Scientist: How can a minibinder grip a site where greasy side chains, backbone groups and charged residues lie side by side? That is the problem on this STAS domain-containing protein from Bacillaceae.

The target sequence is: MKQVERVFPLPYYRINKNFHIYAYSKEACDLHGIKEHLLDIFDEESLIKIKETVKPEVHKASLEVHLKPLNKQDSIKTADMYVSWENDLYAEVLLHVKDERLSKVTHTLTQLRSRLNDTNFELLEEKEKLEEAIEQSNRLSAPFIVLSSDTAMIPLFGDITTEKMQAVEDSLLKYSQREEIDRLLFDFTGVGEFNRDGLHVLTDMMKSMFYMGAEIIMIGIQPRQAKQLNDLKLPLEINYMHSLQQAVAKYCAQ

The starting binder, of 86 residues, is: STIYEDLLELLKDDPEGQAVVRRARARARRRGEDEDDVMLWSATYYVGDNQNTDENRERAKAIAAKSPDPDFLIGFVDQYFDYARN

Co-folded model of the target and the binder:
């Protein structure tokens, strides 16, 4: 073995394919003393990685390795190993022992990332619980009320949103089919604003009911709301009434 | 003349109808809504239900034509008068 005369700032080795050390830098000697074989420097776990990765066929390799401590009181040091094969016979090896200060910063960043992920996961869980509660509330907010043998009412409340309409769509369609309803009264008296996507879900449901043979009647709709519906240019006939009392008197008094 | 004045003239012999128009205007002011739209909407319901004649239909449509977007309100008058007549 020959120590390289040129000062090189990092542990450096020249090896063969059997990991015999032919030359080394002073920094390599300072790190672990004089060794004849490269594998004597590293812990057993690292040996598997080294044997699998450091081959002439690979040409250049980069891997993380763990150094044997010089004495039992020392902590295990982590290094990055860089290997470059000049030919099938010899390779140049460089070790970059990780700075303890940098290792502490990396550990702190990993802990902060873990805490952020935990917080994000908890936030997502609470969001999901809130969404489930809103969905269940929405399912209860648009009942299907049979008023007579051929007439039913669907009261709507609050803003017309995608979440609200999707929660009730399947059940309202099923009840309309099952009850053989000829006339559906949609009561808008308690309705606020139309959400654009929610309005599309509502109107698609109305179209389905219309094509099944139901007359669609809107109760208590305001001119702003009626304009929004008209702008959709729905291919269905809609009738307007100002109150539920009027509708009941007209269709359910007999 | 304004839409308000025209609707009161349409309902000149009907104090209950005029009250409907006045309440509609007050409601629109409280809610920051378009007064003309809300008055025409409420008046169309009232006239269609209580005074549904061809003359009043054409008068209501003429009043609606003064609106900035008259085609929708004219269409509503026609639809409601047809519906309420049946």
């Amino acid at each position: 073995m020959k120590q390289v005369e040129r000062v090189f700032p990092l542990p450096y080795y020249r090896i063969n394919k059997n990991f015999h050390i032919y030359a080394y830098s002073k920094e390599a000697c300072d790190l672990h003393g004089i060794k004849e074989h490269l594998l004597d420097i590293f812990d057993e776990e690292s040996l598997i990685k080294i044997k699998e990765t450091v081959k002439p066929e690979v040409h250049k390799a980069s891997l993380e390795v763990h150094l044997k401590p010089l004495n039992k009181q020392d902590s295990i040091k982590t290094a990055d190993m860089y290997v470059s094969w000049e030919n099938d016979l010899y390779a140049e090896v460089l070790l970059h022992v990780k700075d303890e200060r940098l290792s502490k910063v990396t550990h702190t960043l990993t802990q902060l990332r873990s805490r952020l992920n935990d917080t994000n996961f908890e936030l997502l869980e609470e969001k999901e619980k809130l969404e489930e509660a809103i969905e269940q509330s929405n399912r209860l907010s648009a009942p299907f009320i049979v008023l007579s043998s051929d007439t039913a009412m669907i009261p709507l409340f609050g803003d017309i949103t995608t979440e609200k309409m999707q929660a009730v769509e399947d059940s309202l369609l099923k009840y309309s089919q099952r009850e053989e309803i000829d006339r559906l009264l949609f009561d808008f008296t308690g309705v606020g604003e139309f959400n654009r996507d929610g309005l599309h879900v509502l109107t698609d449901m109305m179209k389905s009911m219309f094509y099944m043979g139901a007359e669609i009647i809107m109760i208590g709709i305001q001119p702003r709301q009626a304009k929004q519906l008209n702008d959709l240019k729905l291919p269905l006939e809609i009738n307007y009434m100002h109150s539920l009392q009027q509708a009941v008197a007209k269709y359910c008094a007999q | 003349s304004t839409i308000y004045e025209d609707l009161l003239e349409l309902l000149k012999d009907d104090p209950e109808g005029q009250a409907v128009v006045r309440r509609a205007r007050a409601r629109a002011r409280r809610r920051g809504e378009d007064e003309d739209d809300v008055m025409l909407w409420s008046a169309t319901y009232y006239v269609g239900d209580n005074q549904n004649t061809d003359e009043n239909r054409e008068r209501a449509k003429a009043i609606a034509a003064k609106s900035p977007d008259p085609d929708f309100l004219i269409g509503f008058v026609d639809q409601y008068f047809d519906y309420a007549r049946n």

Colleague: The structures, like every gain, loss or tie, are computational estimates rather than measurements. Each variant is compared with the template, the best design so far.

Scientist: Does the binder's Asp49Val variant bind less well than the template?

Colleague: Yes, it is predicted to bind far less well. Asp49, in helix 3, hydrogen-bonds to target Gln246. Valine's side chain cannot, which may explain the loss, though the variant has no reliable pose.

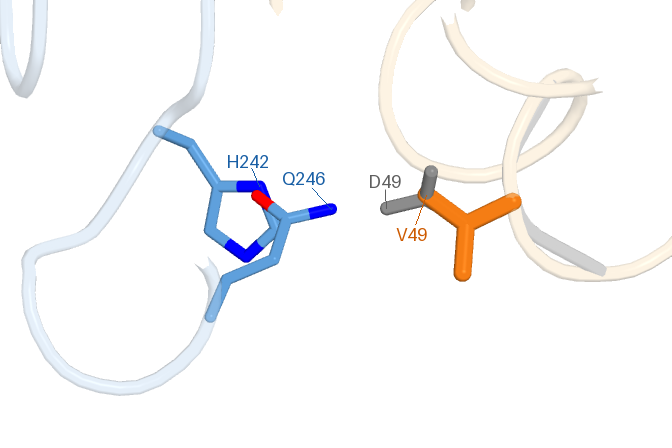
Asp49Val overlaid on the template's pose, with the old side chain gray, the new one orange, and target His242 and Gln246 blue. The close-ups each come from a single predicted structure, whose polar contacts are dashed; the text counts only contacts that most of the models share.

Scientist: Would leaving Glu33Val off the panel mean missing a better binder?

Colleague: No, predicted binding declines. This loop glutamate only grazes target Arg224, and the variant's placement is uncertain, so the contacts explain little.

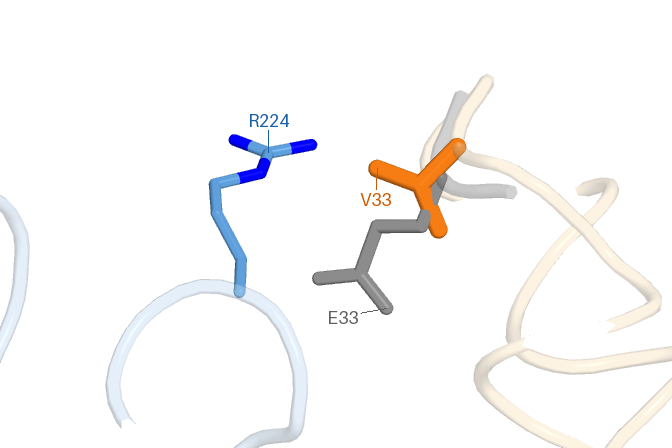
Glu33Val overlaid on the template's pose, near target Arg224.

Scientist: Suppose someone swaps in Val38Phe and Phe72Ser. Is that an upgrade?

Colleague: No, a large predicted downgrade, with no dependable pose. Val38 only brushes target Pro223, while Phe72, in helix 5, rests against target Ala226, Lys227 and Asn230. Losing that ring is a plausible cause, but neither mutation is isolated.

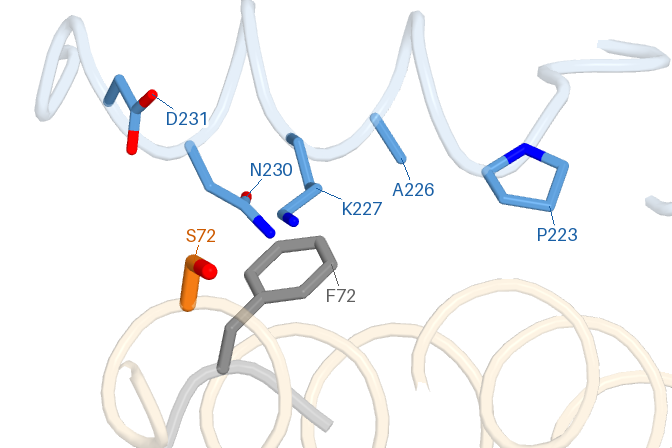
Phe72Ser beside target Ala226, Lys227 and Asn230.

Scientist: What is the net effect of Tyr45Asn?

Colleague: A net loss in predicted binding. Tyr45, in helix 3, lies against target Tyr240, Met241 and His242. Small, polar asparagine probably cannot cover that patch, although its placement is unresolved.

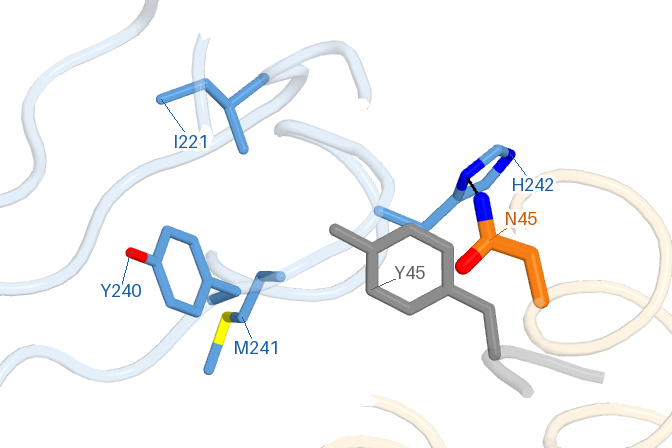
Tyr45Asn with target Tyr240, Met241 and His242.

Scientist: Is Tyr45Trp a stronger or weaker binder than the template?

Colleague: Weaker, by prediction, and without a trustworthy pose. Being aromatic is apparently not enough: the double ring may be too bulky for the space tyrosine occupies.

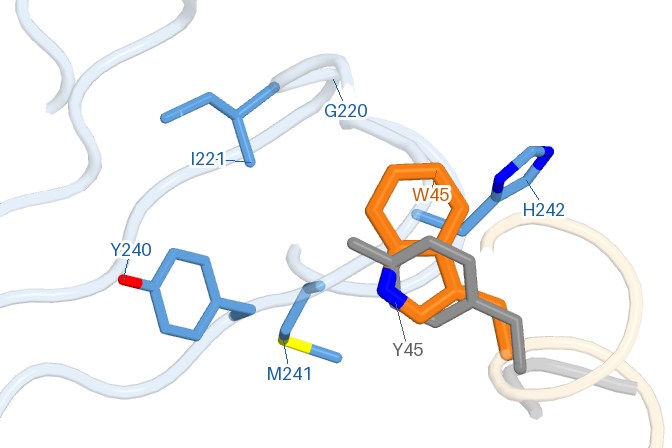
Tyr45Trp with target Ile221, Tyr240, Met241 and His242.

Scientist: What's the binding outcome of Tyr45Phe with Asn86Arg?

Colleague: A predicted improvement, so both enter the template. Phe45 keeps tyrosine's three packing partners without the hydroxyl, and binder Trp41 gains contact with target Tyr240. At the binder's tip, Asn86 only skims target Lys250, whereas arginine also reaches lightly toward Glu215, Glu237 and Asn239. Its charge may suit those glutamates, but either mutation could be responsible.

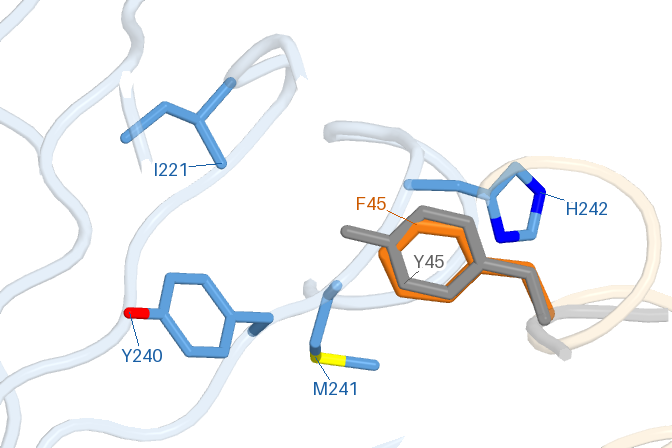
Tyr45Phe with target Tyr240, Met241 and His242.

Scientist: Does the variant with Leu40Ile and Trp41Asn bind less well than this template?

Colleague: Yes, far less well in the model, with no settled pose. Leu40 has no lasting target contact. Its helix 3 neighbour Trp41 hydrogen-bonds to the target's Ile221 backbone and presses against Pro223, Ala226 and Tyr240, so I suspect the missing tryptophan.

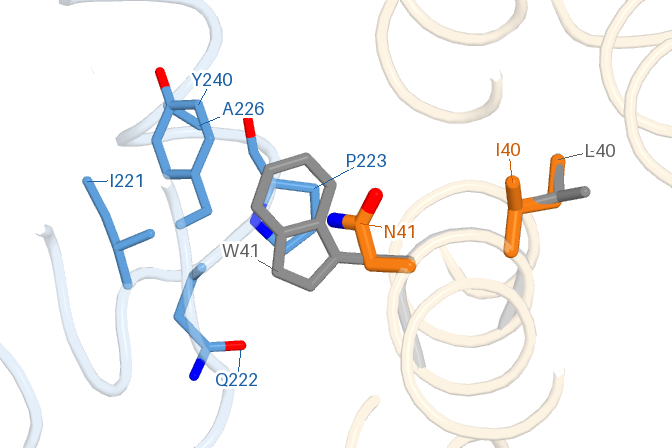
Trp41Asn and Leu40Ile overlaid on the template's pose, near target Ile221, Pro223, Ala226 and Tyr240.

Scientist: If I drop Gln79Ile, do I miss a better binder?

Colleague: No, computed binding falls sharply. Gln79, in helix 5, hydrogen-bonds to the backbone of target Ile238. The variant's pose is uncertain, but isoleucine's hydrocarbon side chain would presumably leave that backbone group without its partner.

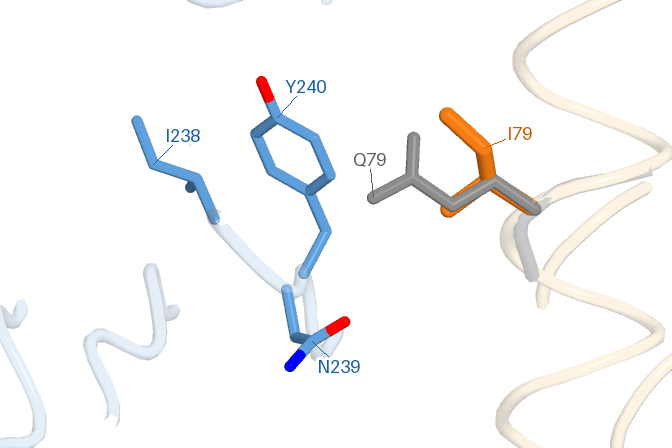
Gln79Ile overlaid on the template's pose, near target Ile238, Asn239 and Tyr240.

Scientist: Would swapping in Tyr83Phe be an upgrade?

Colleague: Yes, a large predicted upgrade, and it joins the template. This helix 5 position gives up hydrogen bonds to target Tyr251 and Lys250, keeps its packing against Asn239 and Met241, and adds Ile217. Without the hydroxyl, the ring may settle better into this largely nonpolar patch.

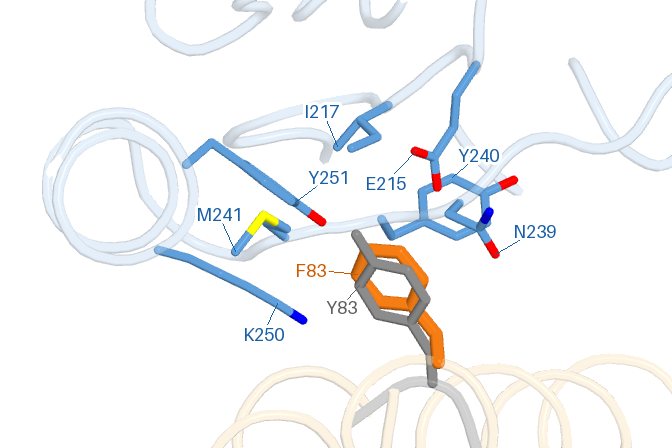
Tyr83Phe among target Ile217, Asn239, Met241 and Tyr251.

Scientist: What is the net effect of Val38Met plus Trp41Leu?

Colleague: A large net loss in predicted binding, with no clear pose. Val38 hardly meets the target, while leucine lacks Trp41's broad ring and its hydrogen-bond donor. That seems the likelier cause, though methionine may contribute.

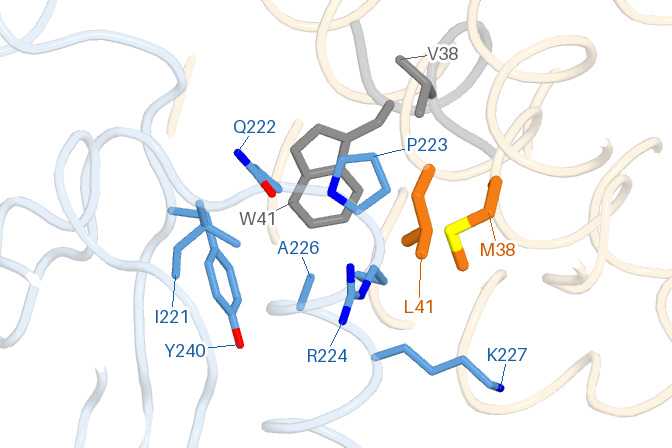
Trp41Leu and Val38Met near target Ile221, Pro223, Ala226 and Tyr240.

Scientist: Is the variant with Trp41Phe and Tyr80Arg stronger or weaker?

Colleague: Much weaker, as modelled. Phe41 still meets target Pro223 and Ala226 but loses Tyr240 and the Ile221 hydrogen bond. In helix 5, Arg80 trades tyrosine's packing against target Tyr240 and its bond to Gln246 for a bond to the Tyr240 backbone. Both positions lose packing, so the blame cannot be divided.

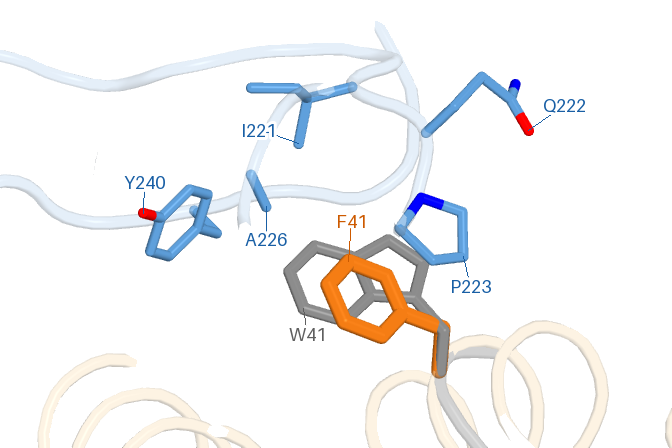
Trp41Phe with target Ile221, Pro223, Ala226 and Tyr240.

Scientist: What's the outcome of Trp41Ser alone?

Colleague: A steep reduction in expected binding, and no reliable pose. This variant isolates position 41. Serine is probably too short either to reach the target's Ile221 backbone or to replace the ring's packing.

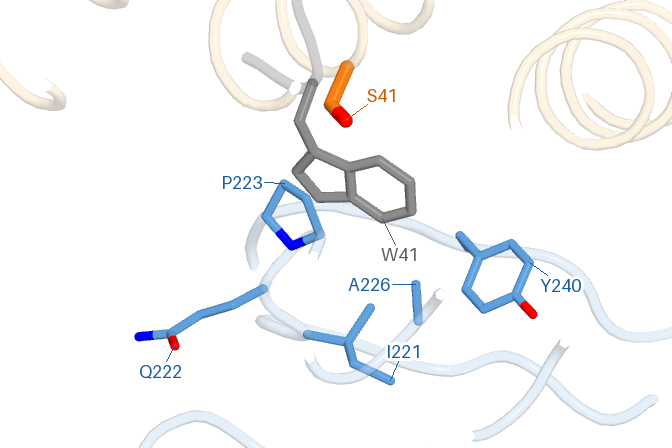
Trp41Ser with target Ile221, Pro223, Ala226 and Tyr240.

Scientist: Does Phe72Tyr bind less well than the template?

Colleague: Yes, less well by prediction. Tyrosine keeps target Ala226, Lys227 and Asn230 and adds Pro223. Binder Asp69 gains contact with Lys227, but binder Asp37 loses its salt bridge to that lysine. The hydroxyl may disturb the local fit.

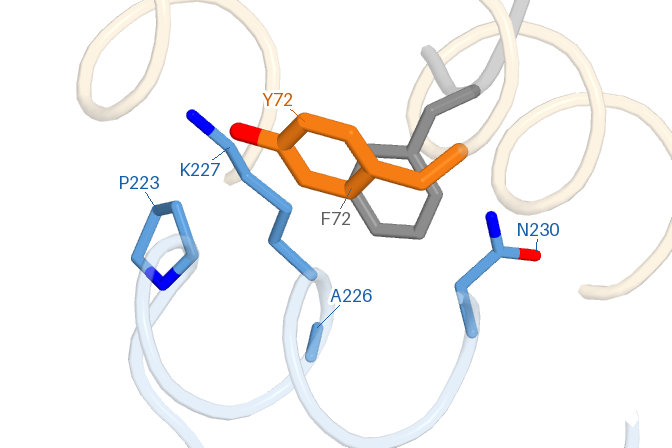
Phe72Tyr with target Pro223, Ala226, Lys227 and Asn230.

Scientist: Would skipping Phe45Leu mean missing a better binder?

Colleague: No, predicted binding drops a long way. Leucine merely grazes target His242 where phenylalanine covers three residues, and binder Tyr80 loses its hydrogen bond to target Gln246. The patch seems to need a flat ring as well as greasiness.

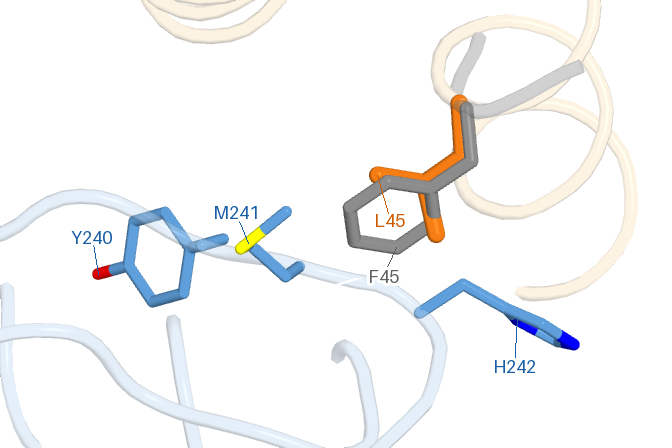
Phe45Leu with target Tyr240, Met241 and His242.

Scientist: Suppose Leu73Trp goes in. Is that an upgrade?

Colleague: Yes, a computed upgrade, and it is carried forward. Leu73, in helix 5, makes no consistent target contact, whereas tryptophan reaches target Pro223 and Lys227. Binder Trp41 also gains packing against target Ile221, while binder Asp37 loses its contact with Pro223. The larger ring probably buries more surface.

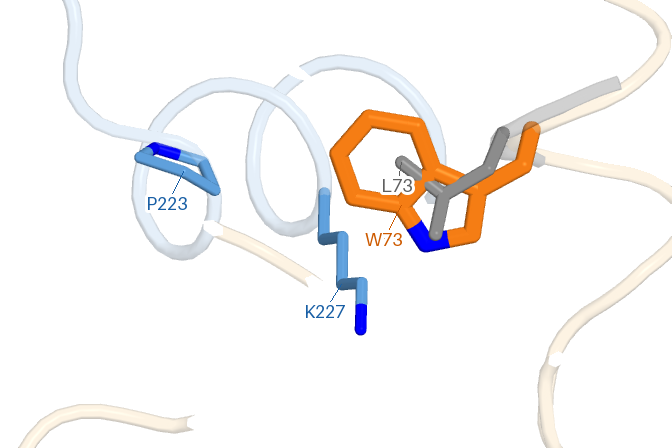
Leu73Trp with target Pro223 and Lys227.

Scientist: What is the net effect of Asp37Gln with Phe45Asn?

Colleague: A heavy predicted loss, with the pose unresolved. Glutamine removes the helix 3 charge that pairs with target Lys227, and asparagine removes the ring at 45. The earlier Tyr45Asn result makes the ring a suspect, but both may matter.

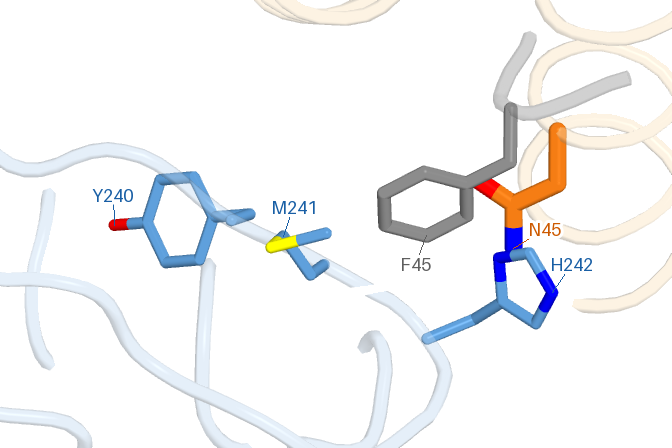
Phe45Asn with target Tyr240, Met241 and His242.

Scientist: Is Asp69Glu stronger or weaker?

Colleague: Neither; it is predicted to be about on par, so the template stands. The loop aspartate only brushes target Lys227, while the longer glutamate lies against it and forms a salt bridge. The cost of shedding water and fixing a flexible side chain may offset that attraction.

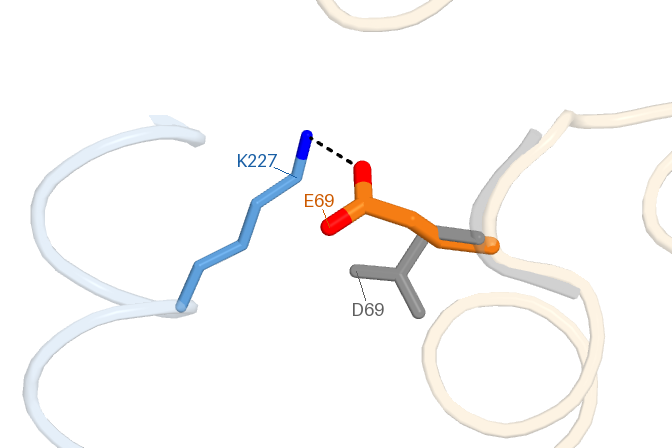
Asp69Glu beside target Lys227.

Scientist: What's the outcome of Phe72Tyr now that Trp73 is present?

Colleague: A reduction in predicted binding again. Tyrosine retains target Lys227 and Asn230 but loses Ala226. The contacts shift differently in the two backgrounds, yet both results suggest that a hydroxyl fits poorly here.

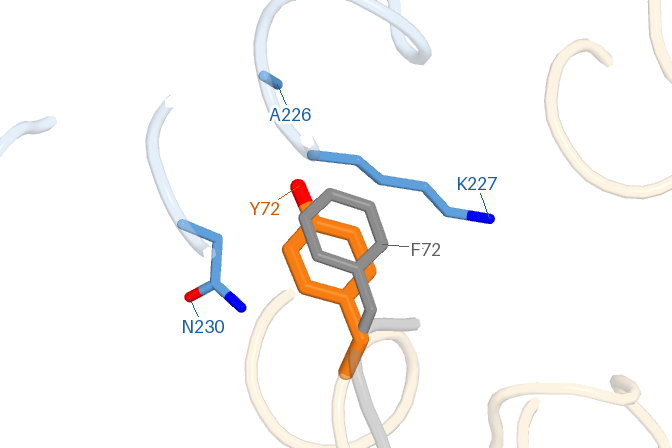
Phe72Tyr with target Ala226, Lys227 and Asn230.

Scientist: Which design comes out best overall?

Colleague: The one carrying Tyr45Phe, Leu73Trp, Tyr83Phe and Asn86Arg. It is predicted to bind far better than the start, with a confidently modelled interface.

Its sequence is: STIYEDLLELLKDDPEGQAVVRRARARARRRGEDEDDVMLWSATFYVGDNQNTDENRERAKAIAAKSPDPDFWIGFVDQYFDFARR

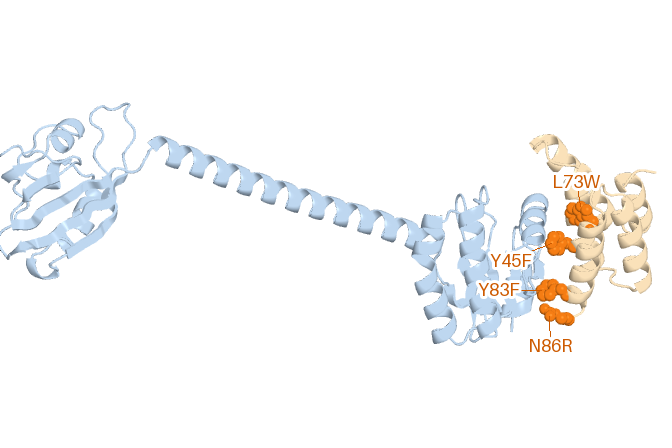
The whole final complex, with the target pale blue, the binder pale orange, and side chains that differ from the start as orange spheres.

Scientist: So what does this target want from a binder?

Colleague: The predictions favor an aromatic face on binder helices 3 and 5. Trp41 covers the target around Pro223 and bonds to the Ile221 backbone. Phe45 and Phe76 meet target Tyr240, Phe83 lies against target Ile217 and Met241, and Phe72 and Trp73 share target Lys227.

Polar partners complete that face. Binder Asp49 and Gln79 hydrogen-bond to target Gln246 and the Ile238 backbone, respectively. In the final model, binder Asp37 forms a salt bridge with target Lys227, and binder Arg86 with target Glu215 and Glu237, though neither position is varied alone.

The predictions disfavor shrinking Trp41, putting asparagine, leucine or tryptophan at 45, having a ring hydroxyl at 72 or 83, and replacing Glu33, Asp49 or Gln79 with a branched hydrocarbon side chain.